Client: How does a small protein grip a site made mostly of leucines, prolines and aromatic rings, with so few polar groups to hold it in register? My target is an NAD(P)-binding domain-containing protein from leotiomyceta, and my starting point is a 72-residue minibinder.

The target sequence is: MTKTMANNKYAIFGATGKSGSALIEVLLASSPDNIIHAYCRNAAKLTNLFPEAVNSKRIVVFEGNIHDVKLFAECVRGCGTAFLSVTMNDNIPYVHVAEDTARTIITALQQNIRADSQLVVPKLVVLSSASLEPSMCQNLPRIFHWIVTHANSHVYEDLRRAERALRAEGDWVSSIFIKPGGLSVDEARGYKLNLYEQDTFVSYKDLAGAMIEAGSDPDGRYDMKDVSVNNLSGSARFPPTLPLLALSGLLRCFFPWLHPYMPYFG

The starting binder is: MLSESEQINAFALLLFRLFFRVLILLSSNPDDIDLDDFDFRFRVYDEDGGYVYLTPREFLDYFGLDYEEVIR

The two are predicted to dock like this:
Amino acid sequence: MTKTMANNKYAIFGATGKSGSALIEVLLASSPDNIIHAYCRNAAKLTNLFPEAVNSKRIVVFEGNIHDVKLFAECVRGCGTAFLSVTMNDNIPYVHVAEDTARTIITALQQNIRADSQLVVPKLVVLSSASLEPSMCQNLPRIFHWIVTHANSHVYEDLRRAERALRAEGDWVSSIFIKPGGLSVDEARGYKLNLYEQDTFVSYKDLAGAMIEAGSDPDGRYDMKDVSVNNLSGSARFPPTLPLLALSGLLRCFFPWLHPYMPYFG
Amino acid sequence: MLSESEQINAFALLLFRLFFRVLILLSSNPDDIDLDDFDFRFRVYDEDGGYVYLTPREFLDYFGLDYEEVIR
């Protein structure tokens, strides 16, 4: 019987993004005992989003970039769960943000273990995409699938590299790959986890609930698996910027030399 | 003869037109399109080789352009 991991400390990488802020919101609401280690590039932005929680030390802020191994190690130390939710809306050619984040967390965890072999190794809950898994995309119209795949071509390749890096370390750190369909800013409608098919659109609030549930499973049922998110009660709304984001992504896919001149969606 | 920055900014204007024409085409009520609802940004270059990121409203203001004329 192995030691149970600490459940009340959570690290969130990408804490100011739509997914990261939704994770914070859900974790703060679920228990007064939850402590969040929030990693972001802009501490002021995070503090403005959650001023009371930062002031009360329910959120501990870590301000840095995705290559700071030492700060990653400090952020994740003592956490039972770490969420990798650094996301890219822009289909940037040669993007390697997800891969770099994955390699930084791996190195940071190795450093923590080397410094103290009795430290808890957190379970990694990784925001990915159903589009990486053809088996999860069979219920989509072919033209929609084609558009999504090509409009995110560079981002999805970066995600594949990140997943390969994390799976290579599966002997000593467990990862869960959360693979939602299209995401939208909307109210929570209820979710369920499955391993086989996607729903589109899913709200960021329901995605956050799903990621927390998957990472908190006491039986480890989702460990090292590709996990999709379904709607319990209807689809989230169509994101109003989606057509522009798709057009931008397609242009970057087929004409990557246009990237320096393209709009930035953030 | 256009400078390099002027050529790049002319392309940014083409992208602005394309993007908002696509929005209009797909919108059920194009008169409800509000530029202040959009926070994505265009990169605009100055003559010194620097650049700024401008929202759609800021973009039009920067160049002194009228939305209705641009999307015609």
């Amino acid at each position: 019987m192995t030691k149970t991991m600490a459940n009340n400390k959570y690290a969130i990488f990408g804490a100011t993004g739509k997914s990261g802020s939704a994770l914070i919101e859900v974790l703060l609401a679920s228990s007064p005992d939850n402590i969040i280690h929030a990693y972001c590039r802009n501490a002021a932005k995070l503090t403005n989003l959650f001023p009371e929680a930062v002031n009360s030390k329910r959120i501990v802020v870590f301000e840095g970039n995705i290559h700071d191994v030492k700060l990653f190690a400090e952020c994740v130390r003592g956490c039972g769960t770490a969420f990798l939710s650094v996301t890219m809306n822009d289909n940037i050619p040669y993007v390697h943000v997800a891969e770099d984040t994955a390699r930084t967390i791996i190195t940071a965890l190795q450093q923590n273990i080397r410094a103290d072999s009795q430290l808890v190794v957190p379970k990694l809950v990784v925001l990915s995409s159903a589009s990486l898994e053809p088996s999860m995309c069979q219920n989509l119209p072919r033209i929609f699938h084609w558009i999504v795949t090509h409009a995110n071509s560079h981002v999805y390749e970066d995600l594949r590299r990140a997943e390969r890096a994390l799976r290579a370390e599966g002997d000593w750190v467990s990862s869960i790959f959360i693979k939602p369909g299209g995401l939208s800013v909307d109210e929570a409608r209820g979710y369920k986890l499955n391993l086989y098919e996607q729903d589109t659109f899913v709200s960021y609030k329901d995605l956050a609930g799903a990621m927390i549930e998957a990472g908190s499973d006491p039986d480890g049922r989702y460990d090292m698996k590709d996990v999709s998110v379904n709607n319990l009660s209807g689809s989230a709304r169509f994101p109003p910027t989606l057509p522009l984001l798709a057009l931008s992504g397609l242009l970057r896919c087929f004409f990557p030399w246009l990237h320096p001149y393209m709009p930035y969606f953030g | 003869m256009l400078s390099e920055s002027e050529q790049i900014n002319a392309f940014a204007l083409l992208l602005f037109r394309l993007f908002f024409r696509v929005l209009i085409l797909l919108s059920s009520n194009p008169d409800d399109i509000d530029l202040d609802d959009f926070d994505f940004r265009f990169r605009v270059y100055d003559e010194d080789g620097g650049y700024v990121y401008l929202t759609p409203r800021e973009f039009l203001d920067y160049f002194g352009l009228d939305y209705e004329e641009v999307i015609r």

Consultant: All the structures and outcomes we discuss are computed, and none is measured. The site lies near the target's C-terminus, so residues with three-digit numbers are the target's. Its helices present P243, L244, L247, L258, P260 and Y261, and a loop adds M262, P263, Y264 and F265. The binder meets them with its first helix, a loop and two strands. Each variant is compared with the parent sequence, meaning the best design up to that point.

Client: What happens with L18→F in the first helix and F40→W in the loop?

Consultant: The predicted effect is strongly negative. In the parent, L18 rests against L247, and F40 against L244 and F265. The variant has no reliable bound arrangement, so its contacts cannot be read. Both changes add bulk and may crowd the interface, but either could be responsible. Neither is kept.

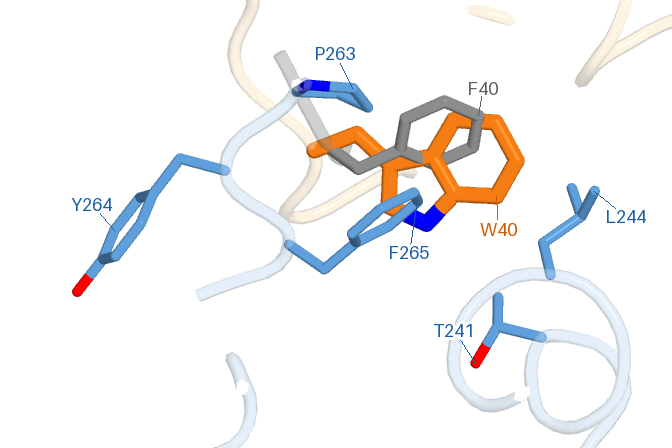
F40→W near target T241, L244, P263, Y264 and F265, with the old side chain gray, the new one orange and target residues blue. In every panel, a dashed line is a polar contact in that particular model; some don't hold up in repeat predictions, and the text doesn't count them.

Client: And A12→V in the helix with F40→M?

Consultant: The modelled interface improves greatly. A12 has no consistent contact, whereas V12 grazes Y261. M40 retains the phenylalanine's partners, L244 and F265, and adds P263, perhaps because a flexible chain follows this uneven surface better than a flat ring. Binder L18 loses L247 and F19 loses F265. The changes share the credit, and both enter the parent sequence.

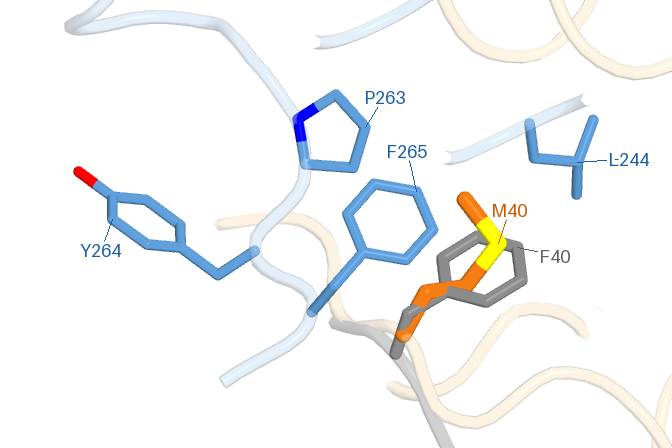
F40→M beside target L244, P263, Y264 and F265.

Client: What about two tyrosines in the loop, F38→Y and M40→Y?

Consultant: Predicted affinity is much lower, and we keep the parent. There, F38 lies against P240, T241 and L244, while M40 touches L244, P263 and F265. The variant cannot be placed with confidence. A hydroxyl is costly to bury without a partner, and these largely nonpolar surroundings may offer none.

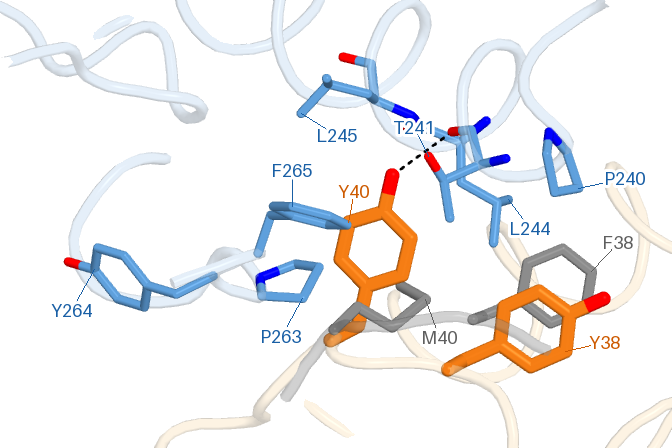
M40→Y and F38→Y among target P240, T241, L244, P263 and F265.

Client: Suppose we make L15→K in the helix and Y53→N in the second strand.

Consultant: That pair is predicted to impair binding severely. L15 contacts Y261 and Y53 contacts Y264, but no dependable complex emerges after the changes. Lysine would bring a charge into a greasy area, and asparagine gives up a broad ring surface. Either could explain the result, and both are dropped.

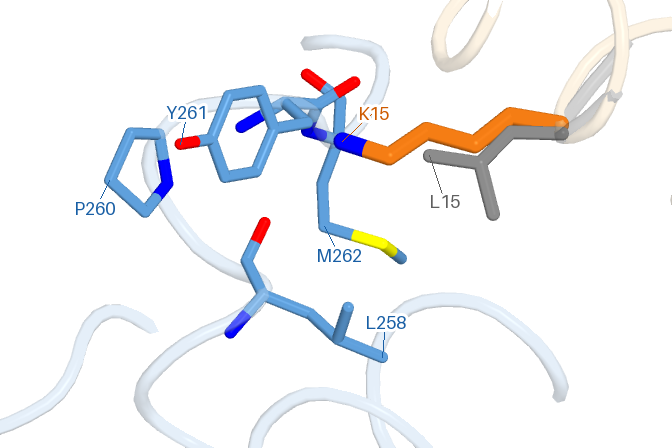
L15→K near target L258, P260, Y261 and M262, with the variant laid onto the earlier design's pose.

Client: How do L23→A, L25→F and L26→I fare, all in the first helix?

Consultant: The predicted effect is positive, and all three carry forward. L23 touches P243 and L244, while the smaller A23 only brushes L244. Position 26 goes from a glancing contact with P243 to a firmer one, and position 25 has no lasting target contact either way. Elsewhere, binder D39 gains a backbone hydrogen bond to T241, and R43 trades its bond to the P260 backbone for one to Y264. Trimming position 23 may let the helix settle differently, though no single change is isolated.

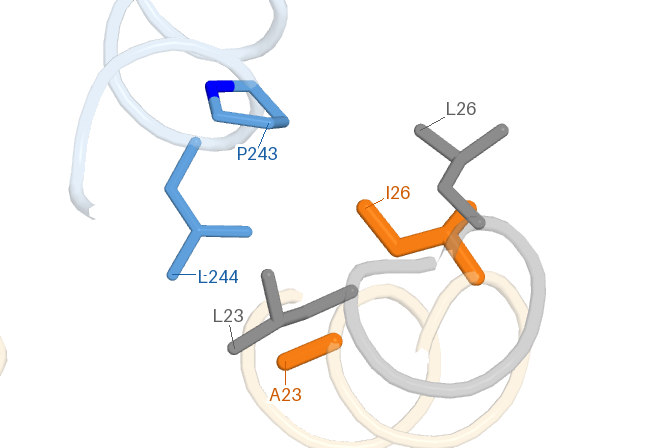
L23→A and L26→I facing target P243 and L244.

Client: What do D39→P in the loop and Y45→P in the first strand do?

Consultant: The modelled interface deteriorates. P39 leans on T241 and F265, but the backbone hydrogen bond of D39 to T241 is gone. Position 45 makes no regular target contact before or after. Binder F19 and M40 both lose L244, although L18 regains L247, V22 reaches L244 and R43 bonds to the P260 backbone again. Proline restricts the backbone and lacks an amide hydrogen, so it may distort the loop or strand. The parent stands.

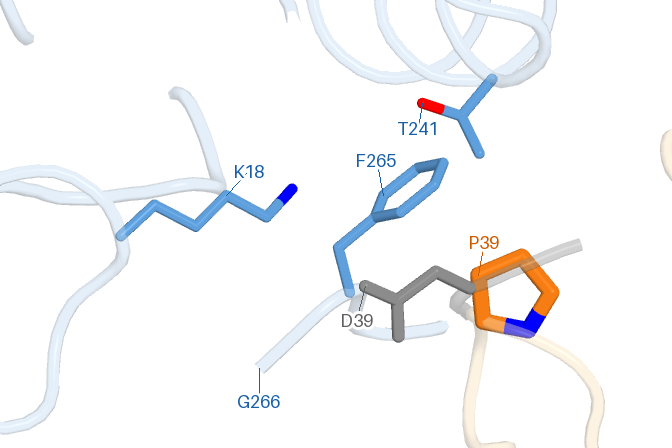
D39→P with target K18, T241, F265 and G266.

Client: Take I8→L and L15→Y, both in the first helix.

Consultant: Predicted affinity falls sharply, so neither is adopted. In the parent, I8 touches Y261 and L15 touches both Y261 and M262. The variant has no trustworthy binding mode. I suspect the tyrosine, since it is larger and more polar than leucine, but the change at position 8 could contribute.

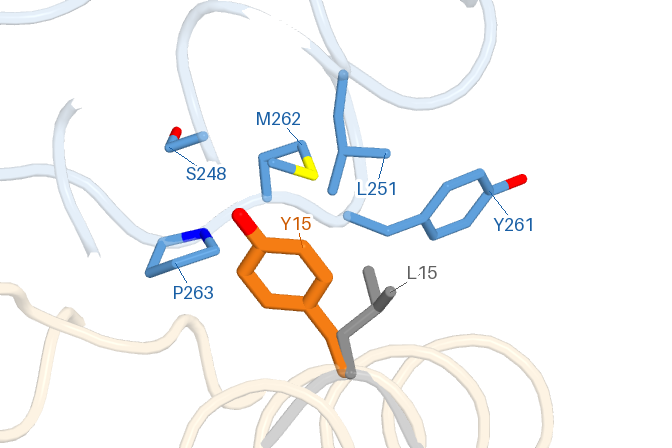
L15→Y near target L251, Y261, M262 and P263, with the variant laid onto the earlier design's pose.

Client: And V22→Q with A23→T, further along that helix?

Consultant: Here the predicted effect is strongly negative. V22 sits against L247 and A23 skims L244, and with the changes the binder finds no convincing position. Target leucines offer no side-chain hydrogen bonds to an amide or a hydroxyl, which may be the difficulty. The parent sequence is unchanged.

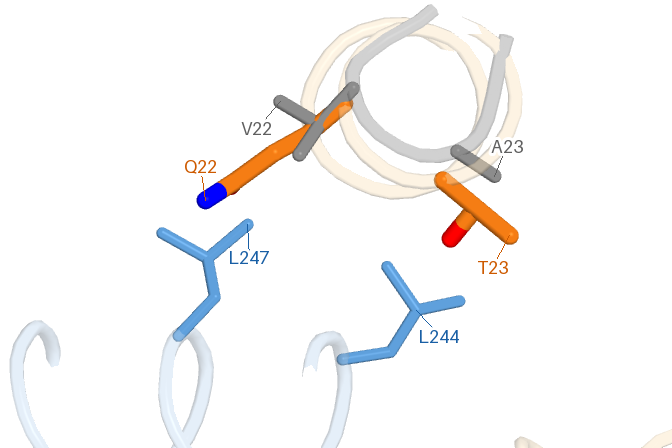
V22→Q and A23→T by target L244 and L247, with the variant laid onto the earlier design's pose.

Client: What about V22→D together with R43→M in the first strand?

Consultant: The modelled interface deteriorates badly, and this variant is set aside. Its bound structure is too uncertain to read. Aspartate would put a charge where V22 meets L247, and methionine cannot reproduce the hydrogen bond that R43 makes as it lies against Y264. Both polar replacements at position 22 suggest a need for hydrocarbon there, though each comes with a second change.

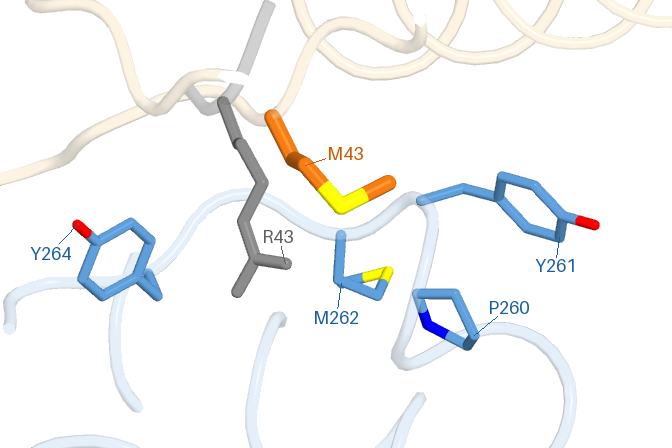
R43→M near target P260, Y261, M262 and Y264.

Client: How about I8→R in the first helix and Y67→L in the third?

Consultant: These are predicted to improve binding, and both join the parent sequence. R8 keeps the isoleucine's contact with Y261. Arginine can lay its long chain along a ring while its charge stays in water, which may suit this end of the site. Position 67 has no persistent target contact in either form. Binder V22 gains L244, and R43 settles against P260 and bonds to its backbone, while D39 loses its bond to T241. The contacts do not reveal which change matters.

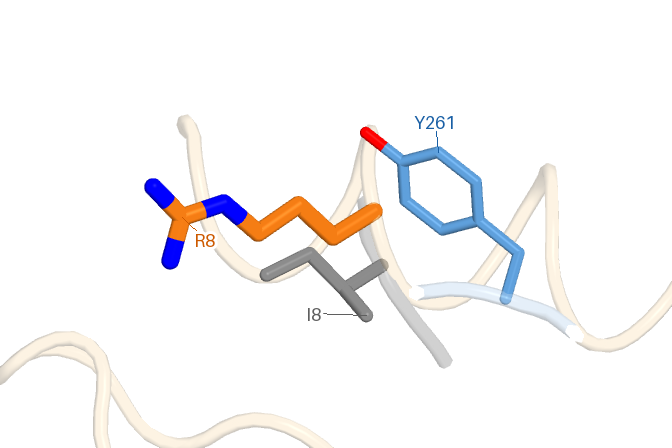
I8→R beside target Y261.

Client: What comes of F42→M and R43→Q, neighbors in the first strand?

Consultant: Predicted affinity is lower. F42 rests on P263, which M42 hardly reaches. R43 touches P260 and bonds to its backbone, whereas Q43 touches and bonds to Y264 instead. Binder M40 also loses L244. Aromatic rings stack well against proline, so losing that pairing is a plausible cost, as is the shorter reach at position 43. Neither change is kept.

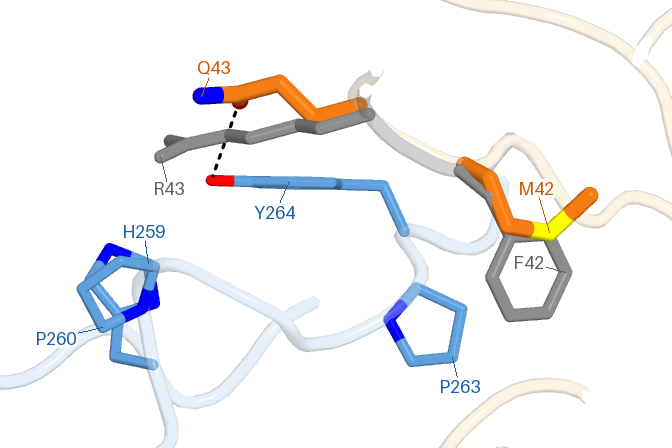
R43→Q and F42→M with target H259, P260, P263 and Y264.

Client: And A23→W in the helix with F42→K in the strand?

Consultant: They are predicted to impair binding heavily, leaving the parent in place. There, A23 contacts L244 and F42 contacts P263, but the variant yields no credible complex. Tryptophan may be too large for a space that accepts alanine or leucine, and lysine replaces the ring over P263 with a charged chain.

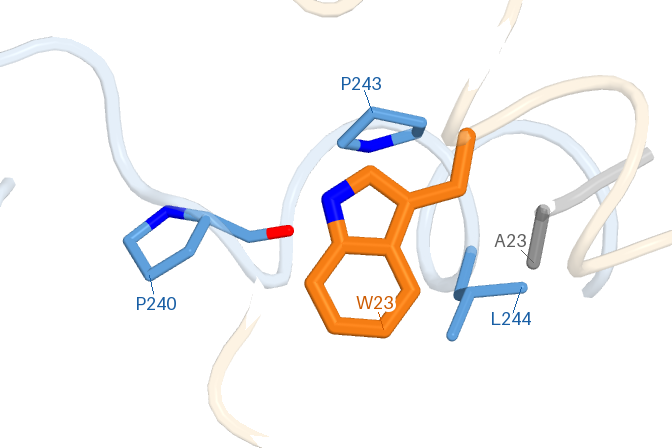
A23→W near target P240, P243 and L244.

Client: What about L15→I in the helix and R41→K in the loop?

Consultant: The modelled interface improves, and this variant becomes the parent sequence. I15 touches Y261 and M262 just as leucine does, and K41 keeps the backbone-to-backbone hydrogen bond with Y264. Binder F19 loses F265, and D39 loses its contact and backbone bond with G266. The contacts do not explain the gain, though isoleucine's branching might fit slightly differently.

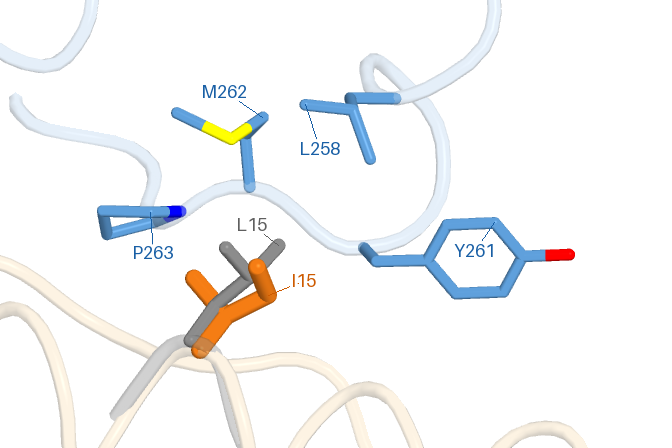
L15→I among target L258, Y261, M262 and P263.

Client: Suppose we pair F11→M in the helix with K41→R.

Consultant: Predicted affinity is essentially unchanged, so the parent stays. F11 touches L258 and Y261, while M11 touches only Y261. R41 makes the same backbone bond to Y264 as lysine. The L258 contact appears dispensable, unless the two changes offset each other.

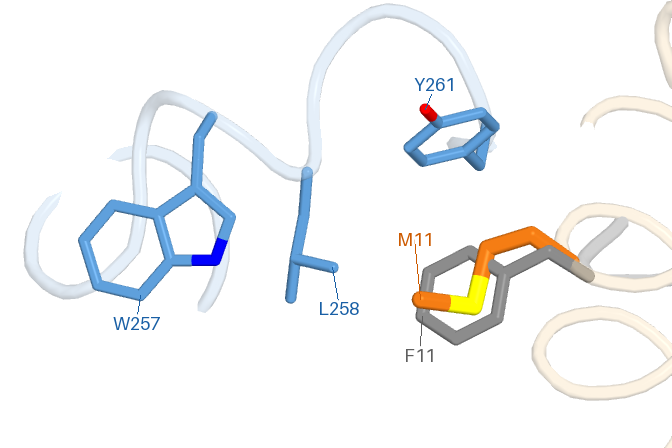
F11→M with target W257, L258 and Y261.

Client: And F11→M with K41→G?

Consultant: The predicted effect is neutral, and again we keep the parent. M11 retains Y261 without L258, and binder F19 regains F265. Even G41 holds the backbone bond to Y264. This variant differs from the previous one only at position 41, which suggests that the side chain there contributes little.

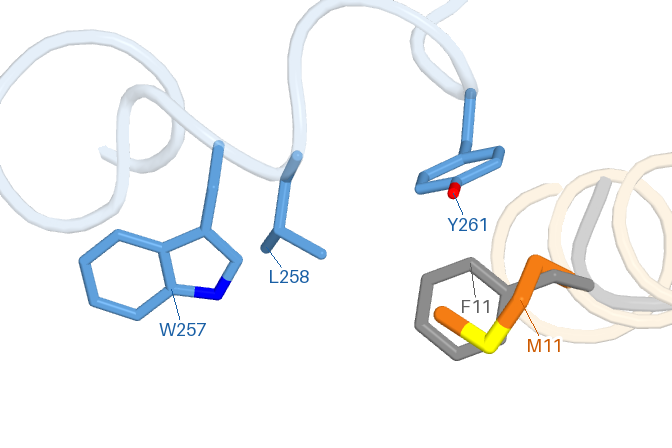
F11→M alongside target W257, L258 and Y261.

Client: Which design comes out best overall?

Consultant: The one that takes in L15→I and R41→K. It also carries I8→R, A12→V, L23→A, L25→F, L26→I, F40→M and Y67→L. Its predicted affinity is much higher than the starting binder's, and its interface is modelled with confidence.

Its sequence is: MLSESEQRNAFVLLIFRLFFRVAIFISSNPDDIDLDDFDMKFRVYDEDGGYVYLTPREFLDYFGLDLEEVIR

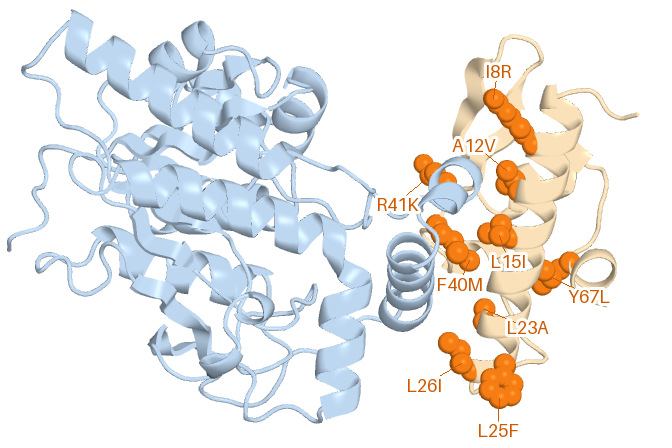
The whole final complex, with the target pale blue, the binder pale orange and side chains that differ from the start shown as orange spheres.

Client: So what does this target want from a binder?

Consultant: The predictions favor a closely fitted, mostly nonpolar helix face. F19 is its center, touching L244, L247, S248, L251, M262 and P263, though no variant tests it. Aliphatic I15 meets Y261 and M262, while R8, V12 and a phenylalanine or methionine at position 11 gather around Y261. At the other end, compact V22, A23 and I26 cover L247, L244 and P243.

In the loop and strands, the predictions favor F38 against L244, flexible methionine at position 40, a phenylalanine ring over P263 at position 42, and Y53 against Y264. Position 41 supplies a backbone hydrogen bond to Y264 with lysine, arginine or glycine. R43 lies against P260, and in this design Y45 bonds to that proline's backbone.

The predictions disfavor variants with polar or charged groups at positions 15, 22 and 42, tryptophan or threonine at 23, tyrosine at 38, tyrosine or tryptophan at 40, and prolines at 39 and 45. Because those changes all come in pairs, each is a caution rather than an isolated effect.